Editing a nanobody against an NTF2 family protein

The target is a nuclear transport factor 2 (NTF2) family protein from Actinokineospora, possibly one domain of it. Its site consists mainly of strands, bordered by loops and a helix.

Target sequence: MTEINTLIQRWATAEAAGDLPALQEITTPDFTAVGPVGFVLSRDQWLDRYRTGALRTDSITVDDLAVRDHGDTAVAIGRHTMTLAYQGNPTSGEFRVTHLLHRDGHRWRLAGQHLSQIRVPDRARAAQP

Starting nanobody: QVQLVETGGGSVQAGDSLTLSCAASERTFKPFLMGWYRQVPGKEREPVAALLVSVGATNYADSVEGRFTISRDNAKNTMYLRMSSLKPEDTAVYYCAASTGPFSFDDYTYWGQGTQVTVSS

Structure prediction before any mutation:
Amino acid sequence: MTEINTLIQRWATAEAAGDLPALQEITTPDFTAVGPVGFVLSRDQWLDRYRTGALRTDSITVDDLAVRDHGDTAVAIGRHTMTLAYQGNPTSGEFRVTHLLHRDGHRWRLAGQHLSQIRVPDRARAAQP
Amino acid sequence: QVQLVETGGGSVQAGDSLTLSCAASERTFKPFLMGWYRQVPGKEREPVAALLVSVGATNYADSVEGRFTISRDNAKNTMYLRMSSLKPEDTAVYYCAASTGPFSFDDYTYWGQGTQVTVSS
Repeated sequence: MTEINTLIQRWATAEAAGDLPALQEITTPDFTAVGPVGFVLSRDQWLDRYRTGALRTDSITVDDLAVRDHGDTAVAIGRHTMTLAYQGNPTSGEFRVTHLLHRDGHRWRLAGQHLSQIRVPDRARAAQP
Repeated sequence: QVQLVETGGGSVQAGDSLTLSCAASERTFKPFLMGWYRQVPGKEREPVAALLVSVGATNYADSVEGRFTISRDNAKNTMYLRMSSLKPEDTAVYYCAASTGPFSFDDYTYWGQGTQVTVSS
């Protein structure tokens, strides 16, 4: 549990720094991410968010982290508050984030990530041309 | 202010292909999400395809999977929808949409005026 909490914090720090070597070190080679609008990203596409310079993450705050440890696998679910800028366009969001974790012997790494936005739905704003 | 303009609509026969274009009015416009929607009069507008601009990931509605391809030319700041094997059921007004916010379809705040696609039997 403490190792996994530390890994999630390390992930948040690496995102906020755009630290590609750190993000590669803490993820499995087959890591996949599912974004809040349902896109599936390979590890390379996920890293490309920063490599291309398109994304700057200013902060990720993780609250209410719940970890279920199953030995060589674990599930971590937390409430994430994110502030970022996409190509200079600032935005923020609040998400329920699931991390899937795998331990290869003695090292935990992130194997998957899934974000779902925490919000009150307003379909009328989304639908109008 | 950014405006999106669709072109390339028209009338074709079933089985034909058609490519729609969506150009942004500002060359500095850098969307996070772009997508195509379509609407038949009297029905709710429905999603067709979406593109995550920074990394090129795509999603498609089941009804168009394998027949339609969304793409983007970053140098021209233009998004495309290549539609092949068109069916009468694809007849609709097609809208392009974009968002600078990365996290929700509710953040789509830029819409085109639409272009008609008509597919005859």

Numbering is sequential along each chain. Initially, the binder's CDR2 covers target F39 and reaches the helix, CDR1 meets target Y86 and Q87, and CDR3 lies against target L84, F95 and R119. All structures and binding outcomes here are computed, not measured. Every edit is in the binder, and each variant is compared with the working design, the best so far.

Problem: In CDR2, L52 rests on target F39, and S54 hydrogen-bonds through its backbone to target Y86. What does L52G+S54R do?

Solution: Predicted binding is sharply reduced, and no reliable complex emerges. Glycine may loosen the loop or arginine may crowd the site, but the edits cannot be separated.

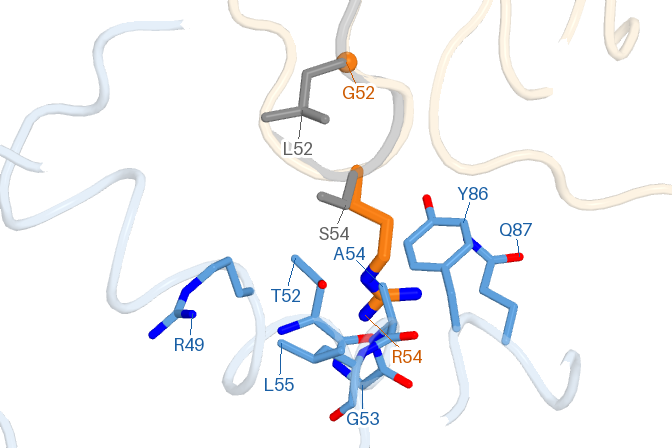
L52G+S54R laid onto the earlier pose near target R49 and Y86, with old side chains gray, new ones orange and target residues blue. Dashes in these pictures mark polar contacts in a single prediction; the text goes by what most predictions agree on, which may be fewer bonds.

Problem: Binder F103 in CDR3 lies against target L84, T91, S92, G93 and F95, while S54 meets target Y86. How does S54T+F103A fare?

Solution: Predicted binding is about unchanged. A103 only grazes target Q117, but T54 adds contact with target A54 and Q87, and binder P31 and T100 gain backbone hydrogen bonds. These gains may offset the missing ring.

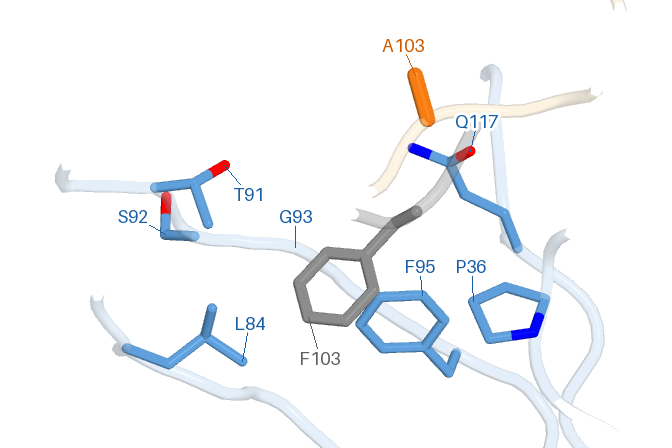
F103A beside target L84, T91 and F95.

Problem: Binder F105 in CDR3 touches target V37. What follows from F105Y?

Solution: The edit is predicted to be harmless. Tyrosine keeps that contact and reaches target R119, so its hydroxyl seems to fit without adding much.

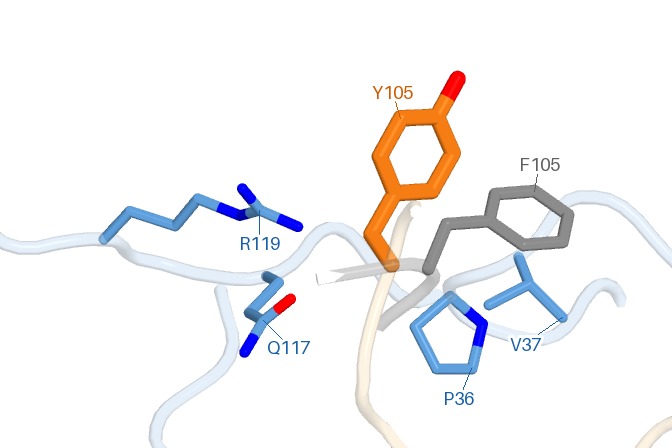
F105Y near target V37 and R119.

Problem: Binder T58 in CDR2 and T100 in CDR3 skim target F39 and N89, respectively. What about T58H+T100V?

Solution: Predicted binding holds steady. Both replacements remain peripheral, which probably explains the tolerance.

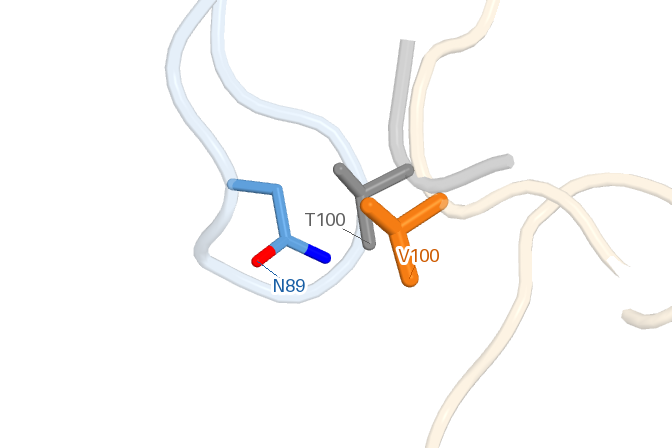
T100V beside target N89.

Problem: Binder P31 in CDR1 brushes target Y86, S54 bonds to it, and T100 skims target N89. What does P31L+S54T+T100R bring?

Solution: Predicted binding is essentially the same. The L31 backbone bonds to target Q87, T54 lies against target A54, Y86 and Q87, and R100 stays marginal. Extra contacts need not mean a better design.

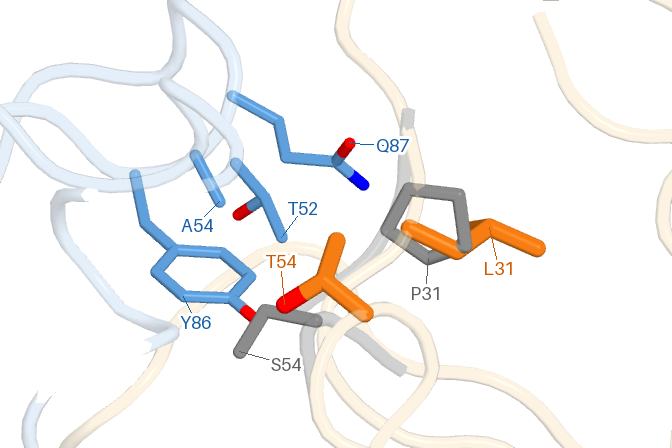
S54T and P31L near target A54, Y86 and Q87.

Problem: What happens with S54T alone, at the binder serine that meets target Y86?

Solution: It is computed to be neutral, so the starting sequence remains the working design. Threonine bonds to target Y86 and adds contact with target A54 and Q87, apparently doing serine's job equally well.

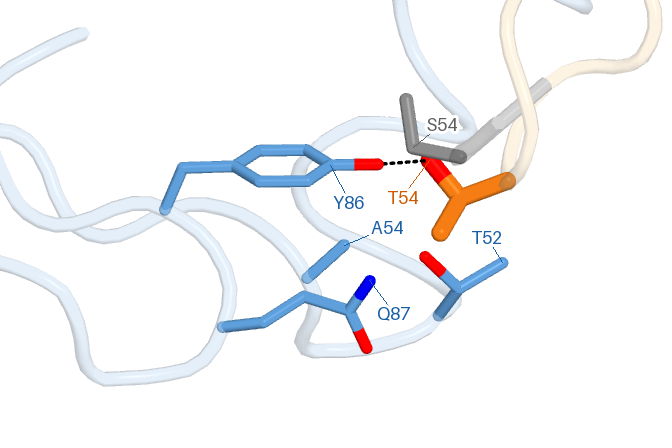
S54T among target A54, Y86 and Q87.

Problem: In CDR2, V53 grazes target Y86, and V55 nestles against target L41, Q45, D48 and R49. How does V53T+V55T fare?

Solution: The pair is computed to be strongly unfavorable, leaving no trustworthy pose. Threonine resembles valine in shape, so burying a hydroxyl at 55 is a plausible cost, though V53T could also be responsible.

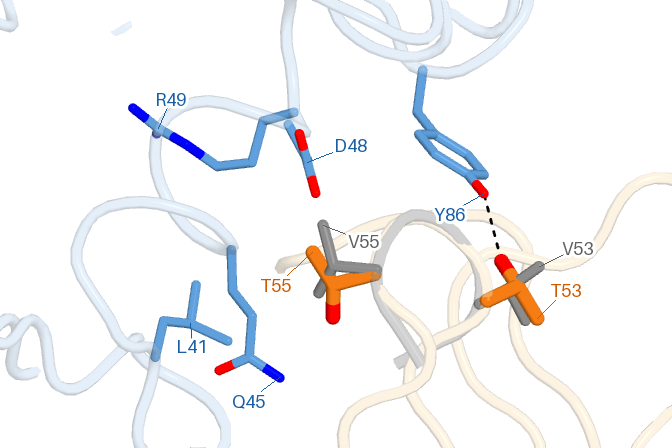
V53T+V55T with target L41, Q45, D48, R49 and Y86.

Problem: Binder L52 rests on target F39, and T100 skims target N89. What does L52N+T100V do?

Solution: Predicted binding is about unchanged, although binder S54 loses target Y86. N52 still meets target F39, suggesting that a polar residue of similar size can serve. V100 stays peripheral.

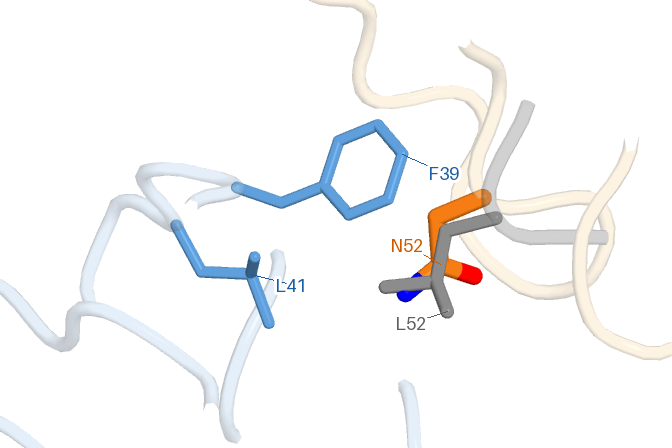
L52N beside target F39 and L41.

Problem: Binder S54 touches target Y86 and bonds to it through the backbone. What comes of S54H?

Solution: It is predicted to improve binding and enters the working design. Histidine gives up that bond but lies against both target R49 and Y86, while CDR3 gains contacts, including a backbone bond to target Q117. The ring probably bridges helix and strand better than serine.

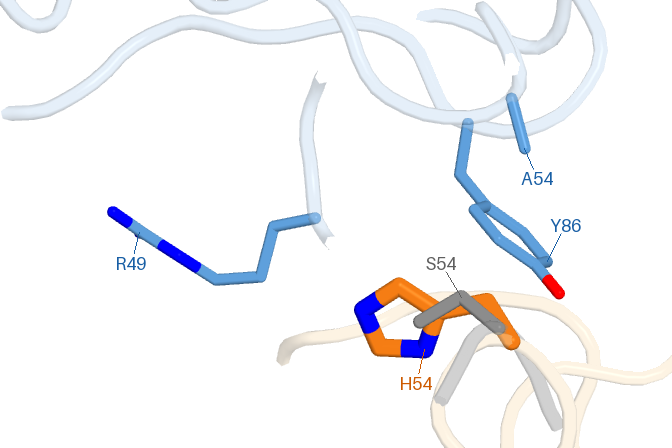
S54H with target R49, A54 and Y86.

Problem: Binder L51 grazes target F39, L52 rests on it, and T100 now brushes target Y86. What about L51F+L52Y+T100N?

Solution: The combination is predicted to impair binding. Y52 extends to target L41, while F51 and N100 remain marginal. Binder P31 and F103 lose backbone bonds, perhaps because the added bulk shifts the loops.

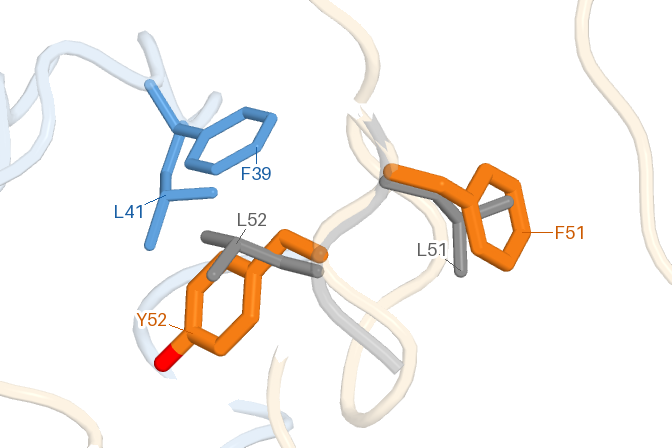
L51F and L52Y near target F39 and L41.

Problem: In CDR1, K30 touches target Q87, and L33 touches target F39. How does K30Y+L33I fare?

Solution: The pair is computed to be favorable and is carried forward. Y30 spreads across target A54, Y86 and Q87, and I33 meets target V37 and F39. Broader packing is the likely reason, though neither edit is tested alone.

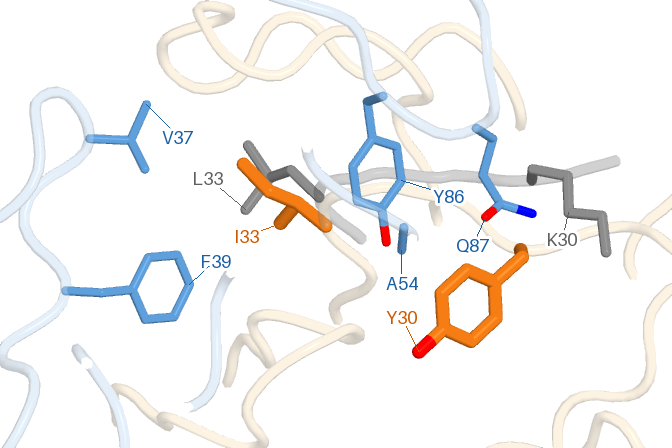
K30Y+L33I with target V37, F39, A54, Y86 and Q87.

Problem: Binder L52 sits on target F39, while D107 in CDR3 has no lasting target contact. What does L52F+D107Q do?

Solution: Predicted binding is reduced. F52 reaches target L41 and Q107 grazes target R119, but binder V55 loses target L41 and Y30 loses target A54. The new ring may displace its neighbors.

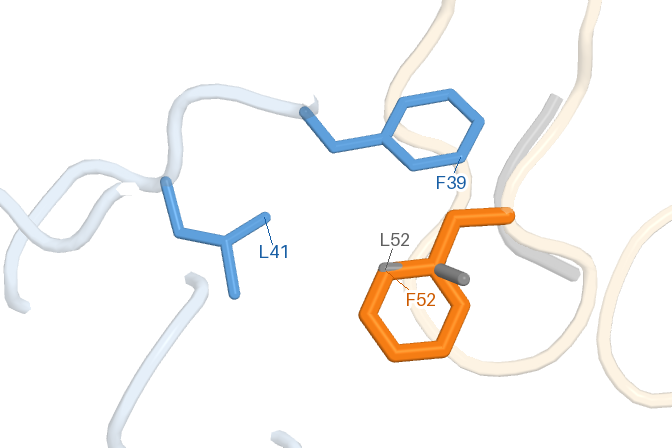
L52F against target F39 and L41.

Problem: Binder F32 in CDR1 leans on target Y86, T100 brushes it, and G101 in CDR3 makes no consistent contact. What follows from F32W+T100R+G101L?

Solution: Predicted binding is improved, and all three edits join the working design. W32 spans target L55 and Y86, L101 covers target N89 and T91, and R100 stays peripheral. Binder P102 gains a backbone bond to target T91, and F103 trades that residue for target M82. The larger side chains probably fill unused space, though the credit cannot be divided.

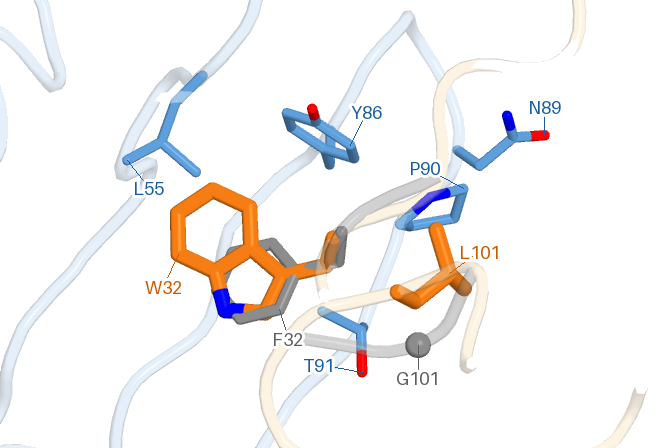
F32W and G101L near target L55, Y86, N89 and T91.

Problem: In CDR2, L52 touches target F39 and G56 skims target Q45. Binder H54 contacts target R49, T52 and Y86, bonding to the R49 backbone. What about L52F+H54S+G56R?

Solution: Together they are predicted to be harmless, and the working design stands. F52 adds target L41, the S54 backbone bonds to target R51, and R56 remains marginal. New contacts from binder T28, Y30 and F103 may compensate for the lost histidine.

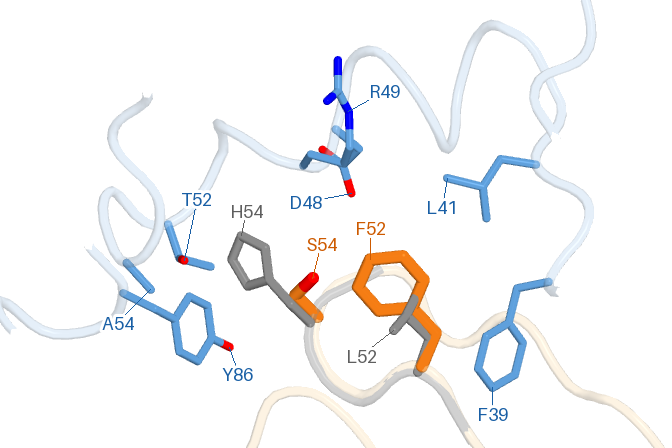
H54S and L52F with target F39, L41, R49 and Y86.

Problem: Binder Y30 lies against target Y86 and Q87, and A50 in CDR2 against target F39. How does Y30I+A50E fare?

Solution: The pair is predicted to be harmful. I30 bonds to target Y86 through its backbone but loses the ring's packing, while E50 puts a charge against the nonpolar target F39. Either could be costly.

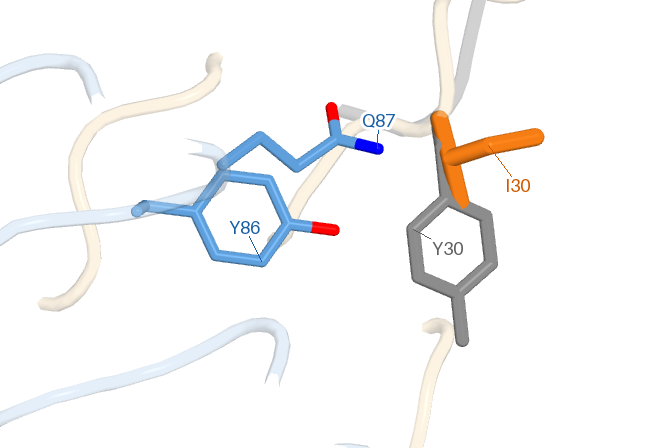
Y30I beside target Y86 and Q87.

Problem: Binder Y30 meets target Y86 and Q87, T58 skims target F39, and F103 covers target M82, L84, S92, G93 and F95. What does Y30R+T58K+F103L do?

Solution: It is computed to be unfavorable. R30 and K58 make only glancing contact, L103 swaps target M82 and G93 for T91, and binder P102 loses its backbone bond. Thinner packing may be responsible, but F103L cannot be singled out, especially as alanine was tolerated there earlier.

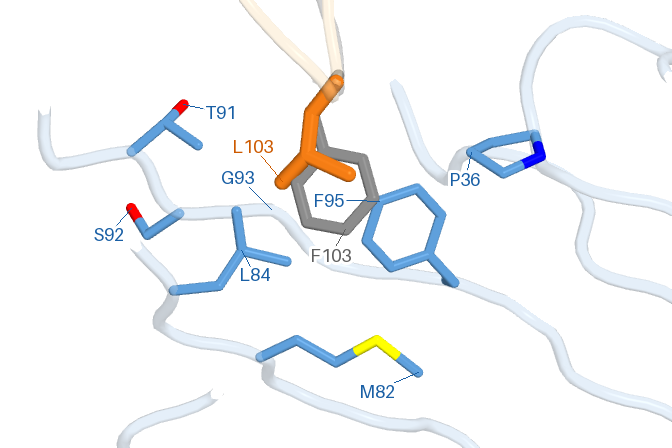
F103L among target M82, L84, T91 and F95.

Problem: What does L52F do alone, replacing the binder leucine on target F39?

Solution: It is predicted to impair binding. The ring gains target L41, but binder H54 loses target T52, V55 loses target D48, and P102 loses its bond to target T91. Bulk here seems to unsettle other contacts, a cost that the accompanying H54S+G56R may have relieved earlier.

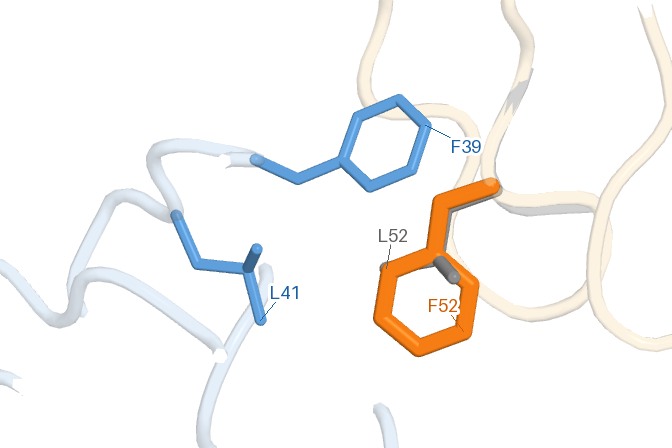
L52F next to target F39 and L41.

Problem: Binder L52 and N59 in CDR2 both touch target F39, and N59 hydrogen-bonds to the backbone of target G38. What comes of L52I+N59A?

Solution: Predicted binding is greatly reduced. Both replacements still meet target F39, but the bond is gone, and binder A57, L101 and P102 lose contacts. Asparagine may anchor the loop, though isoleucine's branching could contribute too.

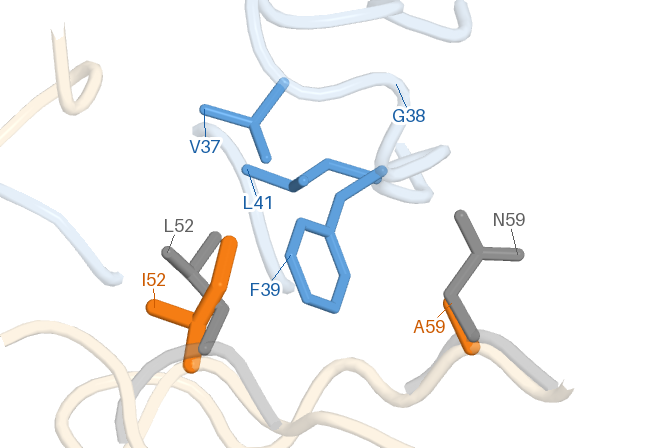
L52I+N59A with target V37, G38, F39 and L41.

The best design carries K30Y+F32W+L33I+S54H+T100R+G101L. Its modelled interface is confident, and its predicted binding is far better than the start's.

Final sequence: QVQLVETGGGSVQAGDSLTLSCAASERTFYPWIMGWYRQVPGKEREPVAALLVHVGATNYADSVEGRFTISRDNAKNTMYLRMSSLKPEDTAVYYCAASRLPFSFDDYTYWGQGTQVTVSS

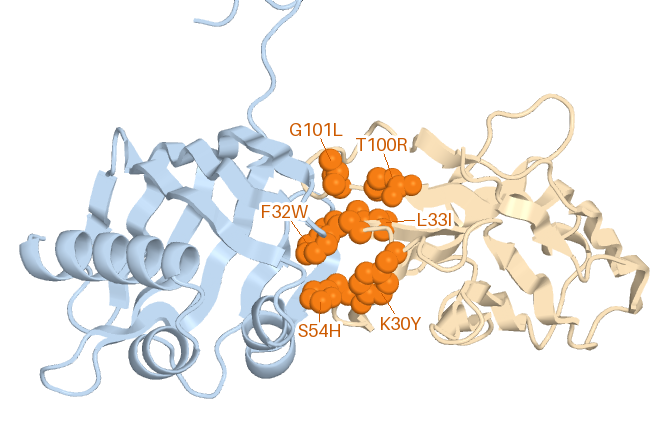
The final complex, with the target pale blue, the binder pale orange and changed side chains as orange spheres.

For this target, the predictions favor rings around target Y86: binder Y30, W32 and H54. Of these, only histidine shows a predicted benefit in isolation, and serine can replace it in one combination. In CDR3, they favor nonpolar L101, P102 and F103 along the target strands carrying L84, T91 and F95, with binder D106 keeping its salt bridge to target R119. Binder positions 58 and 100 appear permissive.

Around target F39, the predictions favor compact side chains, namely binder I33, A50, L52 and A57, with N59 bonding to target G38 and nonpolar V55 against the target's helix. They argue against an aromatic at binder 52 beside H54. Combined edits also counsel caution with glycine at binder 52, arginine at 54, polar residues at 53 and 55, charge at 50, and removal of Y30 or N59.